Substitutions in a minibinder against a NUDIX domain-containing protein

Our target is a NUDIX domain-containing protein, with this sequence: MPTPPLLGAGVIVPSTDGRHVLIGRRTTPGEPPTWSLPGGKVDQPGESFEQAAARELAEETGLQLPAAEMRVLAMLLDHATGRARLTAAVLAPPSDAPARNLEPHNCAGWERVPVGALPTPMFLPSGLVLASWLPSAPFPLDGAFRYPVG

The minibinder we start from has this sequence: GRTRREDEDDAELIVGIFRIMKNEPEKARRVLFALFARLLGPDATAEDIAELVRKVEERAREVLSDEDYELFDRVMRAIRRER

Modelled complex:
Amino acid sequence: MPTPPLLGAGVIVPSTDGRHVLIGRRTTPGEPPTWSLPGGKVDQPGESFEQAAARELAEETGLQLPAAEMRVLAMLLDHATGRARLTAAVLAPPSDAPARNLEPHNCAGWERVPVGALPTPMFLPSGLVLASWLPSAPFPLDGAFRYPVG
Amino acid sequence: GRTRREDEDDAELIVGIFRIMKNEPEKARRVLFALFARLLGPDATAEDIAELVRKVEERAREVLSDEDYELFDRVMRAIRRER
């Protein structure tokens, strides 16, 4: 039986002045915390990467940003988990609206973080996604591959 | 050469991406072209390419509707013209 790939989206939500980006602190019992973008798997029938991005953002934060205004910047492929993981880097329309913490068992909260001071450690796909938007971001590819889309 | 398992796993990835991007076939073509190039590498033989394409088409037939397979086939033909 073939190993199904992980196909997902990471969502970049910039502030309206472009100086901050929405980042969450992931908490998993028994593991050191990491930082990540909103996002998740594309797992609804007929769903595009943009639609998955909008849905996951709303589920995790309550932010209602339209899928039609989402833009896929790149696809990031890595095998860090031992199976193929492809993550769409999805740029959302800028928003200063408050993010809620709607999945508190997985996340300690959402913060708007200065783009010049991105926190570490970063979940690998989130770092790769951020580097597609901010080329100076300090997140090396580390064996992953980036495919520009537009 | 590539192994049979590698070709099967890569076929799952390729068809999975097409399913998600089928309503944007020109974008799908560009992403899939880059992905084929990465998975095969610069030293891929004609046999390596043919085997991966065969597995991809086999998997696509298994999981796509007839309508989606027609679109997939057009995307694959466009990818092959670019080499």

Every structure and every effect on binding here comes from a computer prediction, not from a measurement.

We begin with R30M, in the binder's second helix, and the predicted binding outlook is strongly negative. The arginine only brushes the target's V149, yet with methionine the binder can no longer be placed reliably on the target. So slight a contact doesn't explain so large a loss, though the missing positive charge may matter.

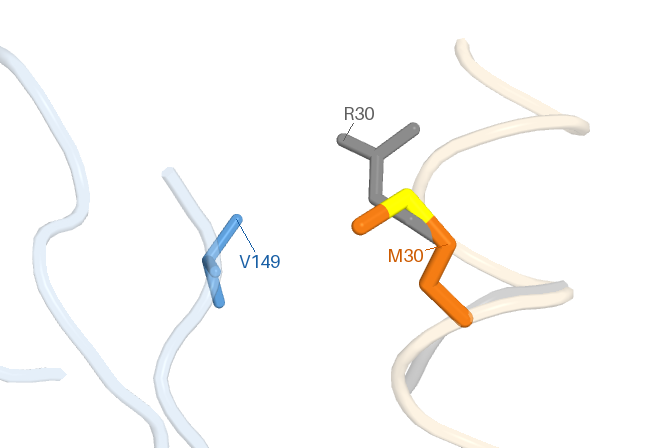
R30M near the target's V149, with the old side chain in gray, the new one in orange and the target in blue. Here and below, any dashes link polar atoms that lie close in one sampled model; the text follows the consensus of the predictions, so the two can differ.

The next candidate combines G16K and R38D. Versus the best design so far, still the starting one, it is predicted to bind worse. The new lysine rests against the target's L7, which glycine hardly reached, and hydrogen-bonds to the backbone of target V42, while binder I20 loses touch with that valine. At position 38, arginine lay against the target's F145 and Y147; aspartate keeps F145, trades Y147 for L77 and hydrogen-bonds to H79. New hydrogen bonds don't guarantee a better design, and we can't say which substitution does the harm.

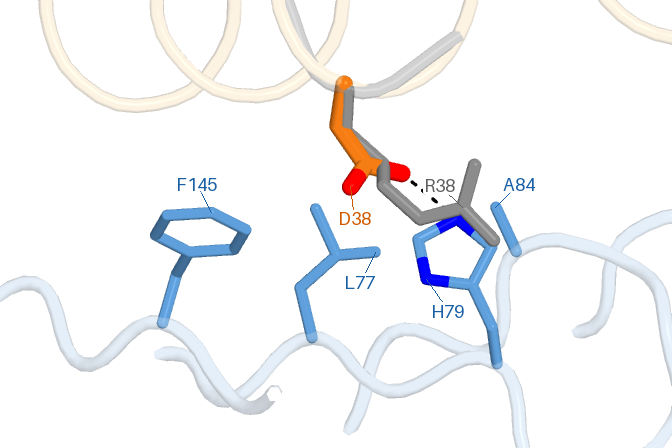
R38D with target L77, H79, A84 and F145, the old binder laid onto the new pose.

For R5F, in the first helix, the predicted outcome is essentially no change in affinity. The arginine grazes the target's M1 and T3, and phenylalanine finds no steady partner. Elsewhere, binder R38 moves from target F145 to G143. An aromatic ring presumably adds little without a surface to cover.

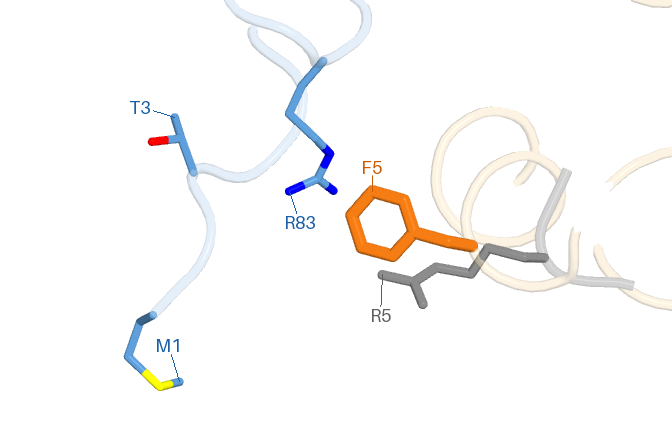
R5F, shown with the target's M1, T3 and R83.

With I20N on the binder, predicted binding goes sharply down against the best design so far. This first-helix isoleucine nestles among the target's L7, V42, S48 and F49. Asparagine gives all that up for a hydrogen bond to the backbone of target E47. The likely problem is a polar amide facing a largely hydrophobic patch.

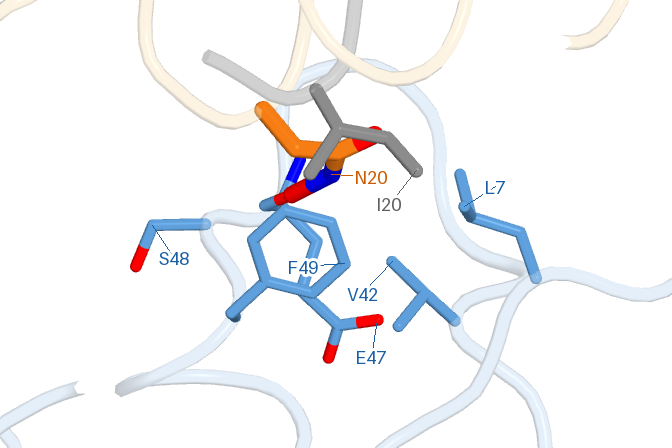
I20N among the target's L7, V42, E47, S48 and F49.

Now take K27M, in the second helix, where the computed outlook is strongly negative. The lysine has no steady contact with the target, but the methionine variant has no dependable binding pose at all. The contacts offer no explanation.

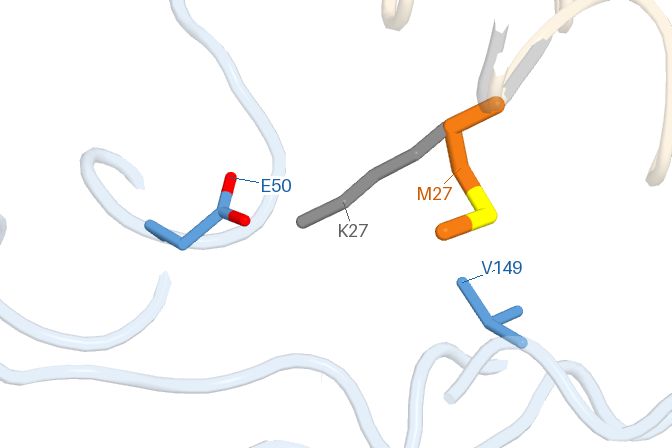
K27M with target E50 and V149, the variant laid onto the earlier design's pose.

Versus the best design so far, R38W is predicted to bind far worse. Arginine lies along the target's F145 and Y147, and you might expect tryptophan to suit such aromatic neighbors, but no convincing complex emerges. Perhaps the rigid, bulky ring cannot fit where a flexible chain does.

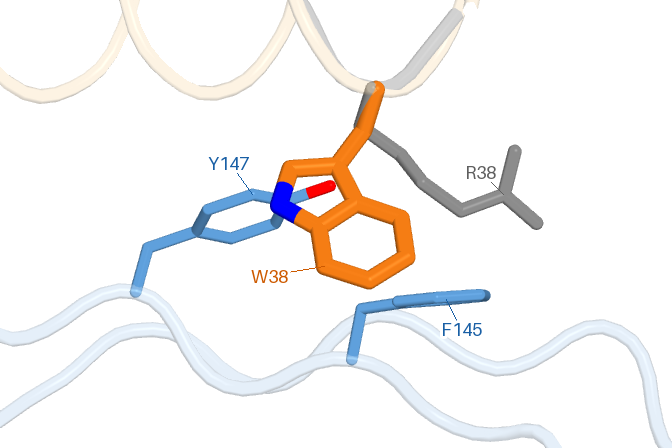
R38W with target F145 and Y147, the variant superimposed on the earlier design's pose.

Our next candidate is R30F, and the prediction is a large loss of affinity. In place of arginine's light touch on target V149, we get a binder whose position is uncertain. An aromatic ring fares as poorly as methionine, which suggests that the trouble goes beyond one side chain's shape.

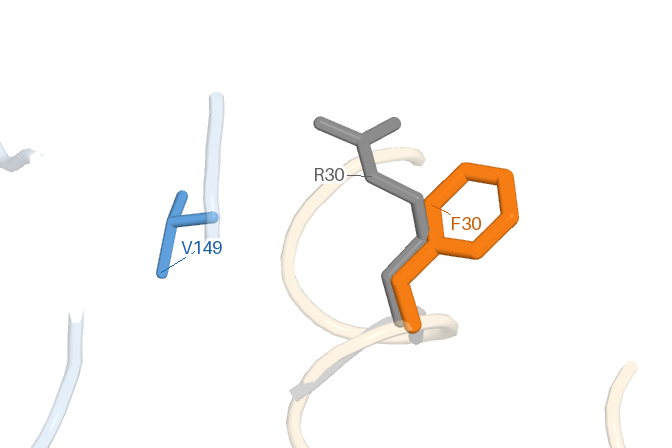
R30F near target V149, the variant laid onto the earlier design's pose.

Put R30L on the binder, and modelled binding falls far below the best design so far. Again the arginine that skims target V149 is gone, and again the binder finds no clear placement. Leucine is comfortable in helices, so loss of charge or polarity seems a likelier cause than a disturbed helix.

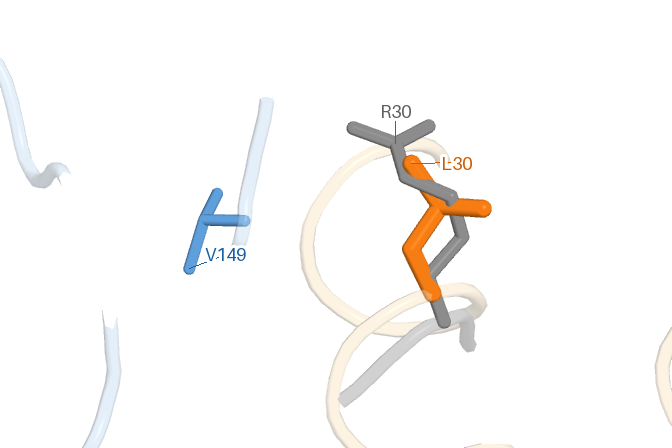
R30L beside the target's V149.

For E12D, in the first helix, the predicted outlook is neutral. Glutamate sits against the target's P2 and P5. The shorter aspartate keeps the charge but reaches only P5, and binder L13 loses its own contact with that proline. These particular contacts near the start of the target's chain appear dispensable.

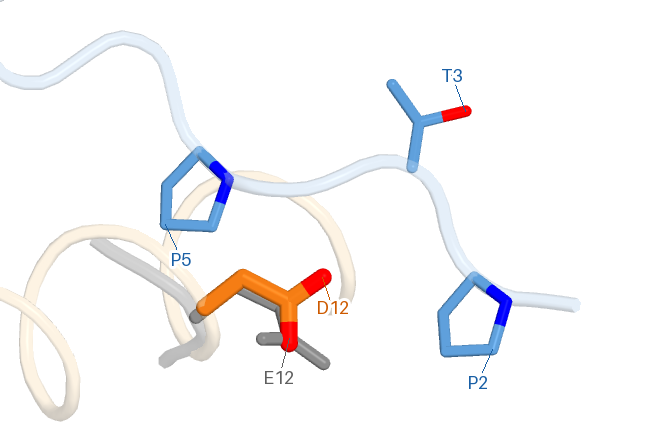
E12D with the target's P2, T3 and P5.

Now D9V comes together with I20N, and compared with the best design so far, the pair is expected to bind far worse. Binder D9 only grazes the target's P2 and T3, whereas binder I20 covers the patch of L7, V42, S48 and F49. With both replaced, the pose becomes unreliable. I20N is very costly by itself, so we learn little about the valine.

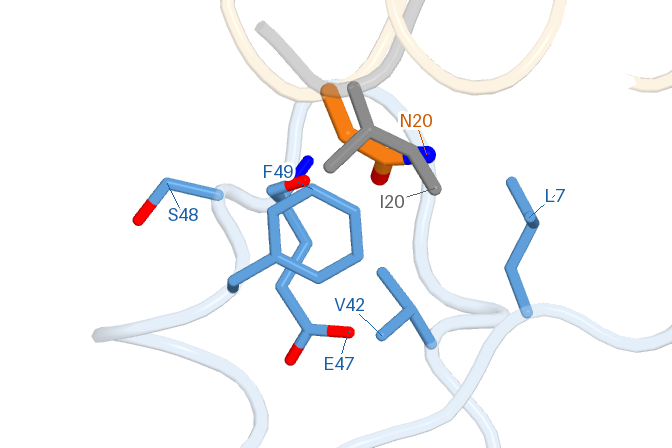
The I20N substitution of this pair, with target L7, V42, E47, S48 and F49.

Consider E24Y, in the loop between the binder's first two helices. The predicted outcome is a large drop in affinity. The glutamate sits close to the target's E50, so removing a like charge looks sensible. But tyrosine makes no lasting contact, and although binder L35 gains target L77, nothing in these contacts accounts for the drop.

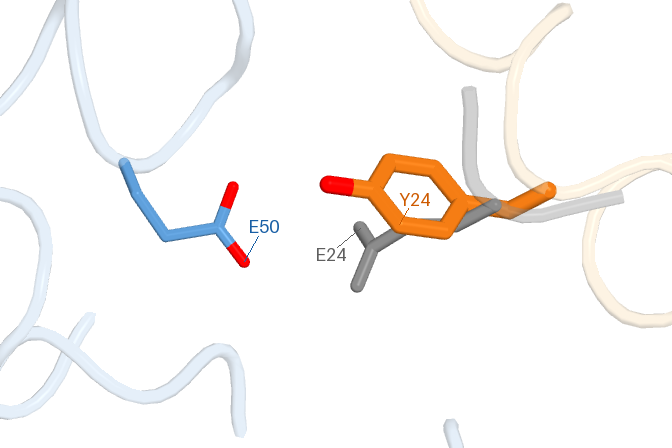
E24Y near the target's E50.

With D9E on the binder, predicted binding goes up against the best design so far. The first-helix aspartate lightly touches the target's P2 and P3-position threonine, T3, while glutamate, with the same charge and one more carbon, has no steady partner. The contacts don't explain the gain. We carry D9E forward, and this becomes the best design so far.

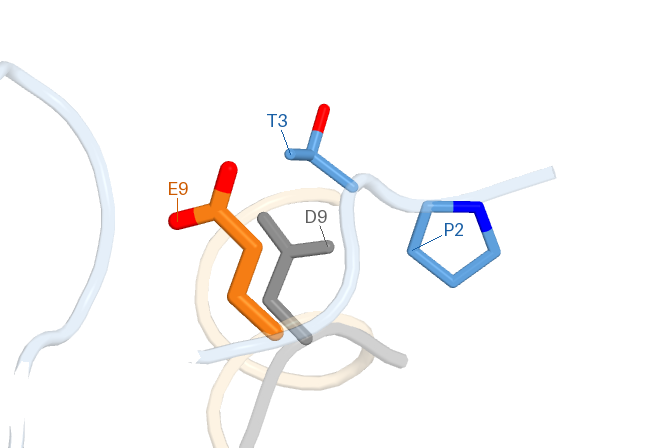
D9E with the target's P2 and T3.

On that background comes K27L, with a strongly negative computed outlook. Here the lysine just reaches the target's Y147, and with leucine the complex is no longer well defined. As with methionine, a hydrophobic replacement is poorly tolerated, so the lysine's charged end may matter more than its contacts suggest.

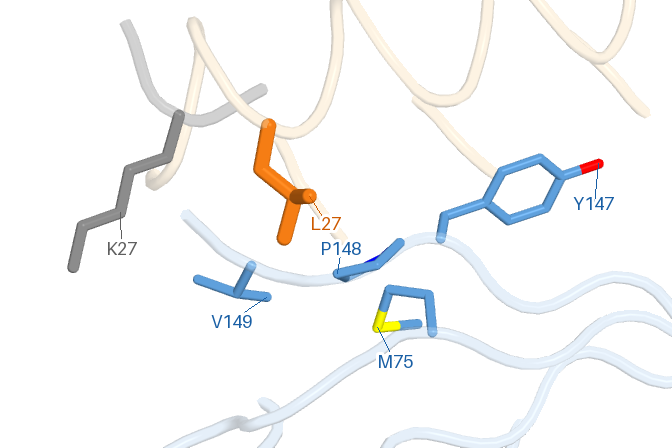
K27L with the target's M75, Y147, P148 and V149.

The next candidate pairs A34W with L71V. Versus the best design so far, it is predicted to bind better. Alanine 34, in the binder's second helix, scarcely reaches the target's F145. Tryptophan spreads across the target's M75, L77, L86, G143, A144 and F145, a largely hydrophobic surface built mostly from strands. The pose shifts: binder E9 meets target R83, binder L13 gains target L7 and A84, and binder M21 leaves target M75.

Position 71, in the binder's fourth helix, has no steady target contact as either leucine or valine. A large ring covering that surface is a plausible explanation, but neither substitution is tested alone, so the gain belongs to the pair. We carry both forward.

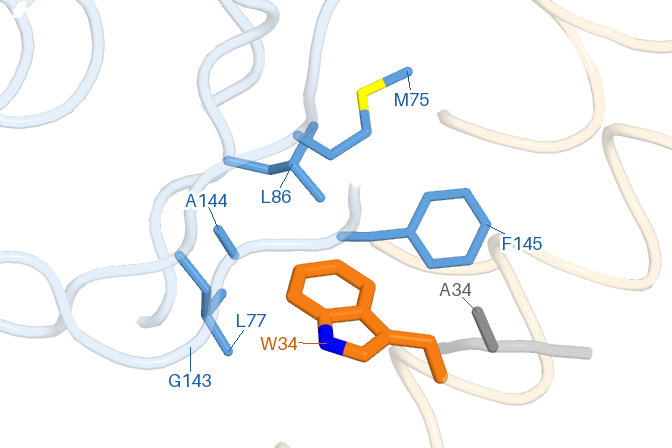
A34W with the target's M75, L77, L86, G143, A144 and F145.

R30L now returns in this new setting, and the predicted outcome is a large loss of affinity. This time the arginine rests against the target's F145 and P148, so there are real contacts to lose. With leucine, the binder once more has no trustworthy placement.

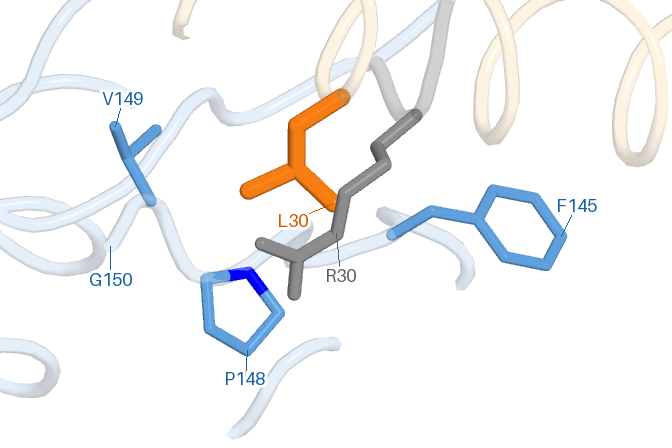
R30L with the target's F145, P148, V149 and G150.

With I17V on the binder's first helix, modelled binding rises above the best design so far. Isoleucine touches the target's L7 and L86, and the smaller valine keeps only L7. Around it, binder M21 regains target M75, binder W34 adds target R146, and binder R30 moves from target F145 to Y147. Binder E9 and L13 let go of target R83 and A84, respectively. Trimming one carbon may let the helices settle more comfortably, and we keep I17V.

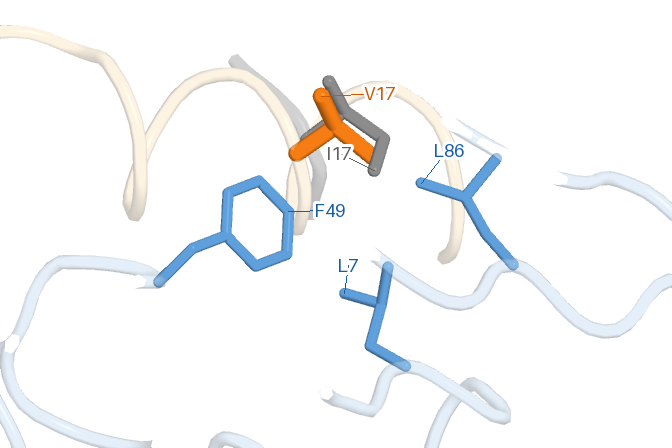
I17V with the target's L7, F49 and L86.

For R30K, the predicted binding outlook is neutral. Arginine now leans on the target's Y147, which lysine only skims. Loosening that contact costs little, whereas every hydrophobic replacement we have seen costs a great deal, so positive charge, or at least polarity, is probably what matters. The best design so far keeps its arginine.

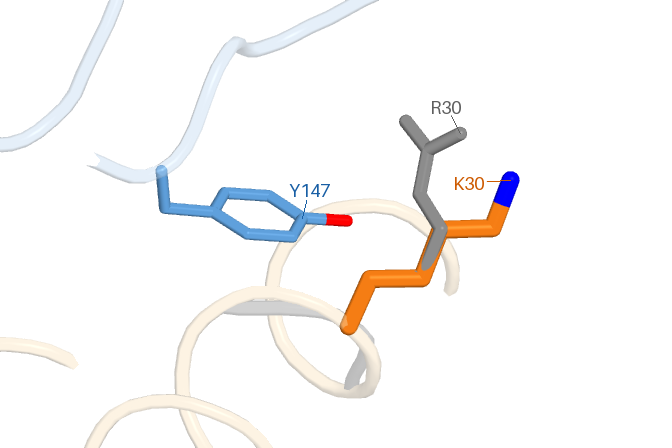
R30K beside the target's Y147.

Set against the best design so far, I20P is predicted to bind about equally well. Proline keeps isoleucine's contacts with the target's V42, S48 and F49, but not L7. Binder L13 and V17 also lose target L7, and binder W34 loses target L86; in exchange, L13 reaches target A84 and L86, and binder E9 reaches target R83. Proline often strains a helix, but unlike asparagine it is nonpolar, which may be why this patch accepts it. We stay with isoleucine.

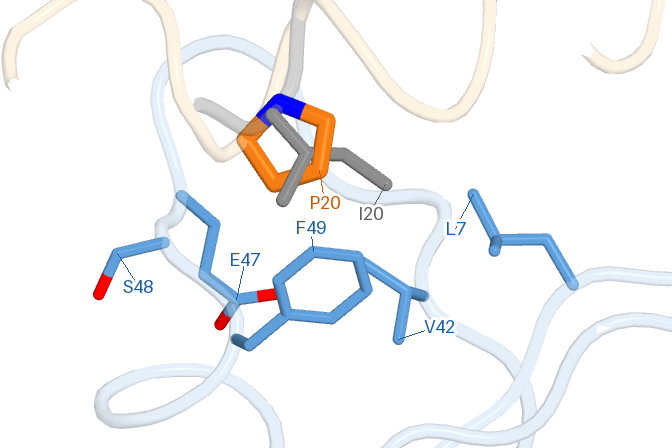
I20P among the target's L7, V42, E47, S48 and F49.

Now take I20W with W34H, for which the prediction is a large loss of affinity. Tryptophan at 20 meets the same target residues as isoleucine. At 34, tryptophan spanned the target's M75, L77, L86, F145, R146 and Y147, and the smaller, more polar histidine retains only Y147. Binder L13 and V17 lose target L7, and binder M21 loses target M75, though V17 gains target L86. The stripped contacts at 34 are the natural suspect, but extra bulk at 20 could contribute. Neither substitution is kept.

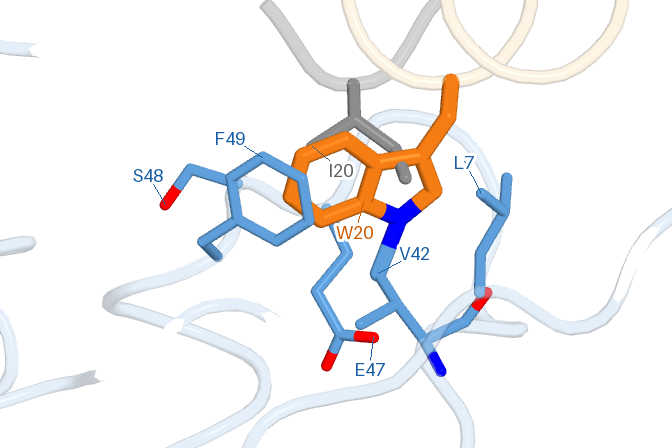
I20W with the target's L7, V42, E47, S48 and F49.

The best design overall therefore carries D9E, I17V, A34W and L71V. It is predicted to bind far better than the starting design, and its interface is modelled with confidence.

Here is its sequence: GRTRREDEEDAELIVGVFRIMKNEPEKARRVLFWLFARLLGPDATAEDIAELVRKVEERAREVLSDEDYEVFDRVMRAIRRER

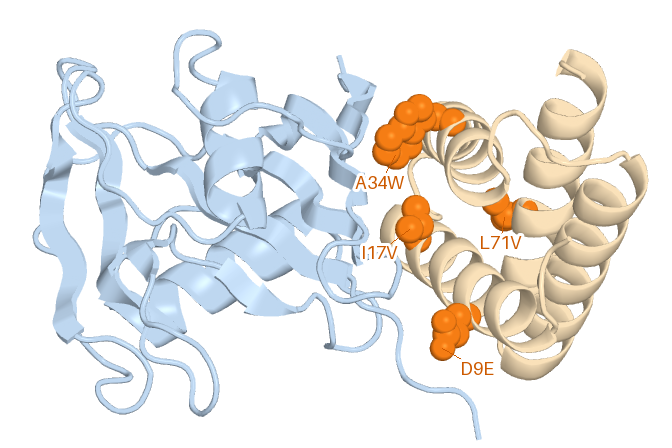
The whole final complex, with the target in pale blue, the binder in pale orange and the side chains that differ from the start as orange spheres.

So what does this target want from a binder? The predictions favor nonpolar contact from two helices. On the first, binder L13 and a compact V17 meet target L7, and binder M21 bridges target F49 and M75. Binder position 20 favors a modest nonpolar side chain, isoleucine or proline, against target V42, S48 and F49. On the second helix, the favored design has a broad aromatic, W34, across the target's strands, tested only alongside L71V. Binder V31, L35, R38 and L39 extend that coverage over target M75, L77, F145 and Y147.

The predictions also favor keeping the binder's surrounding charges: arginine or lysine at 30, lysine at 27, arginine at 38, glutamate at 24, and glutamate over aspartate at 9. Positions 5 and 12 look more forgiving. They argue against a polar amide at 20, tryptophan at 38 and the pairing of I20W with W34H, and against hydrophobic replacements at 24, 27 or 30, even where those residues seem hardly to touch the target.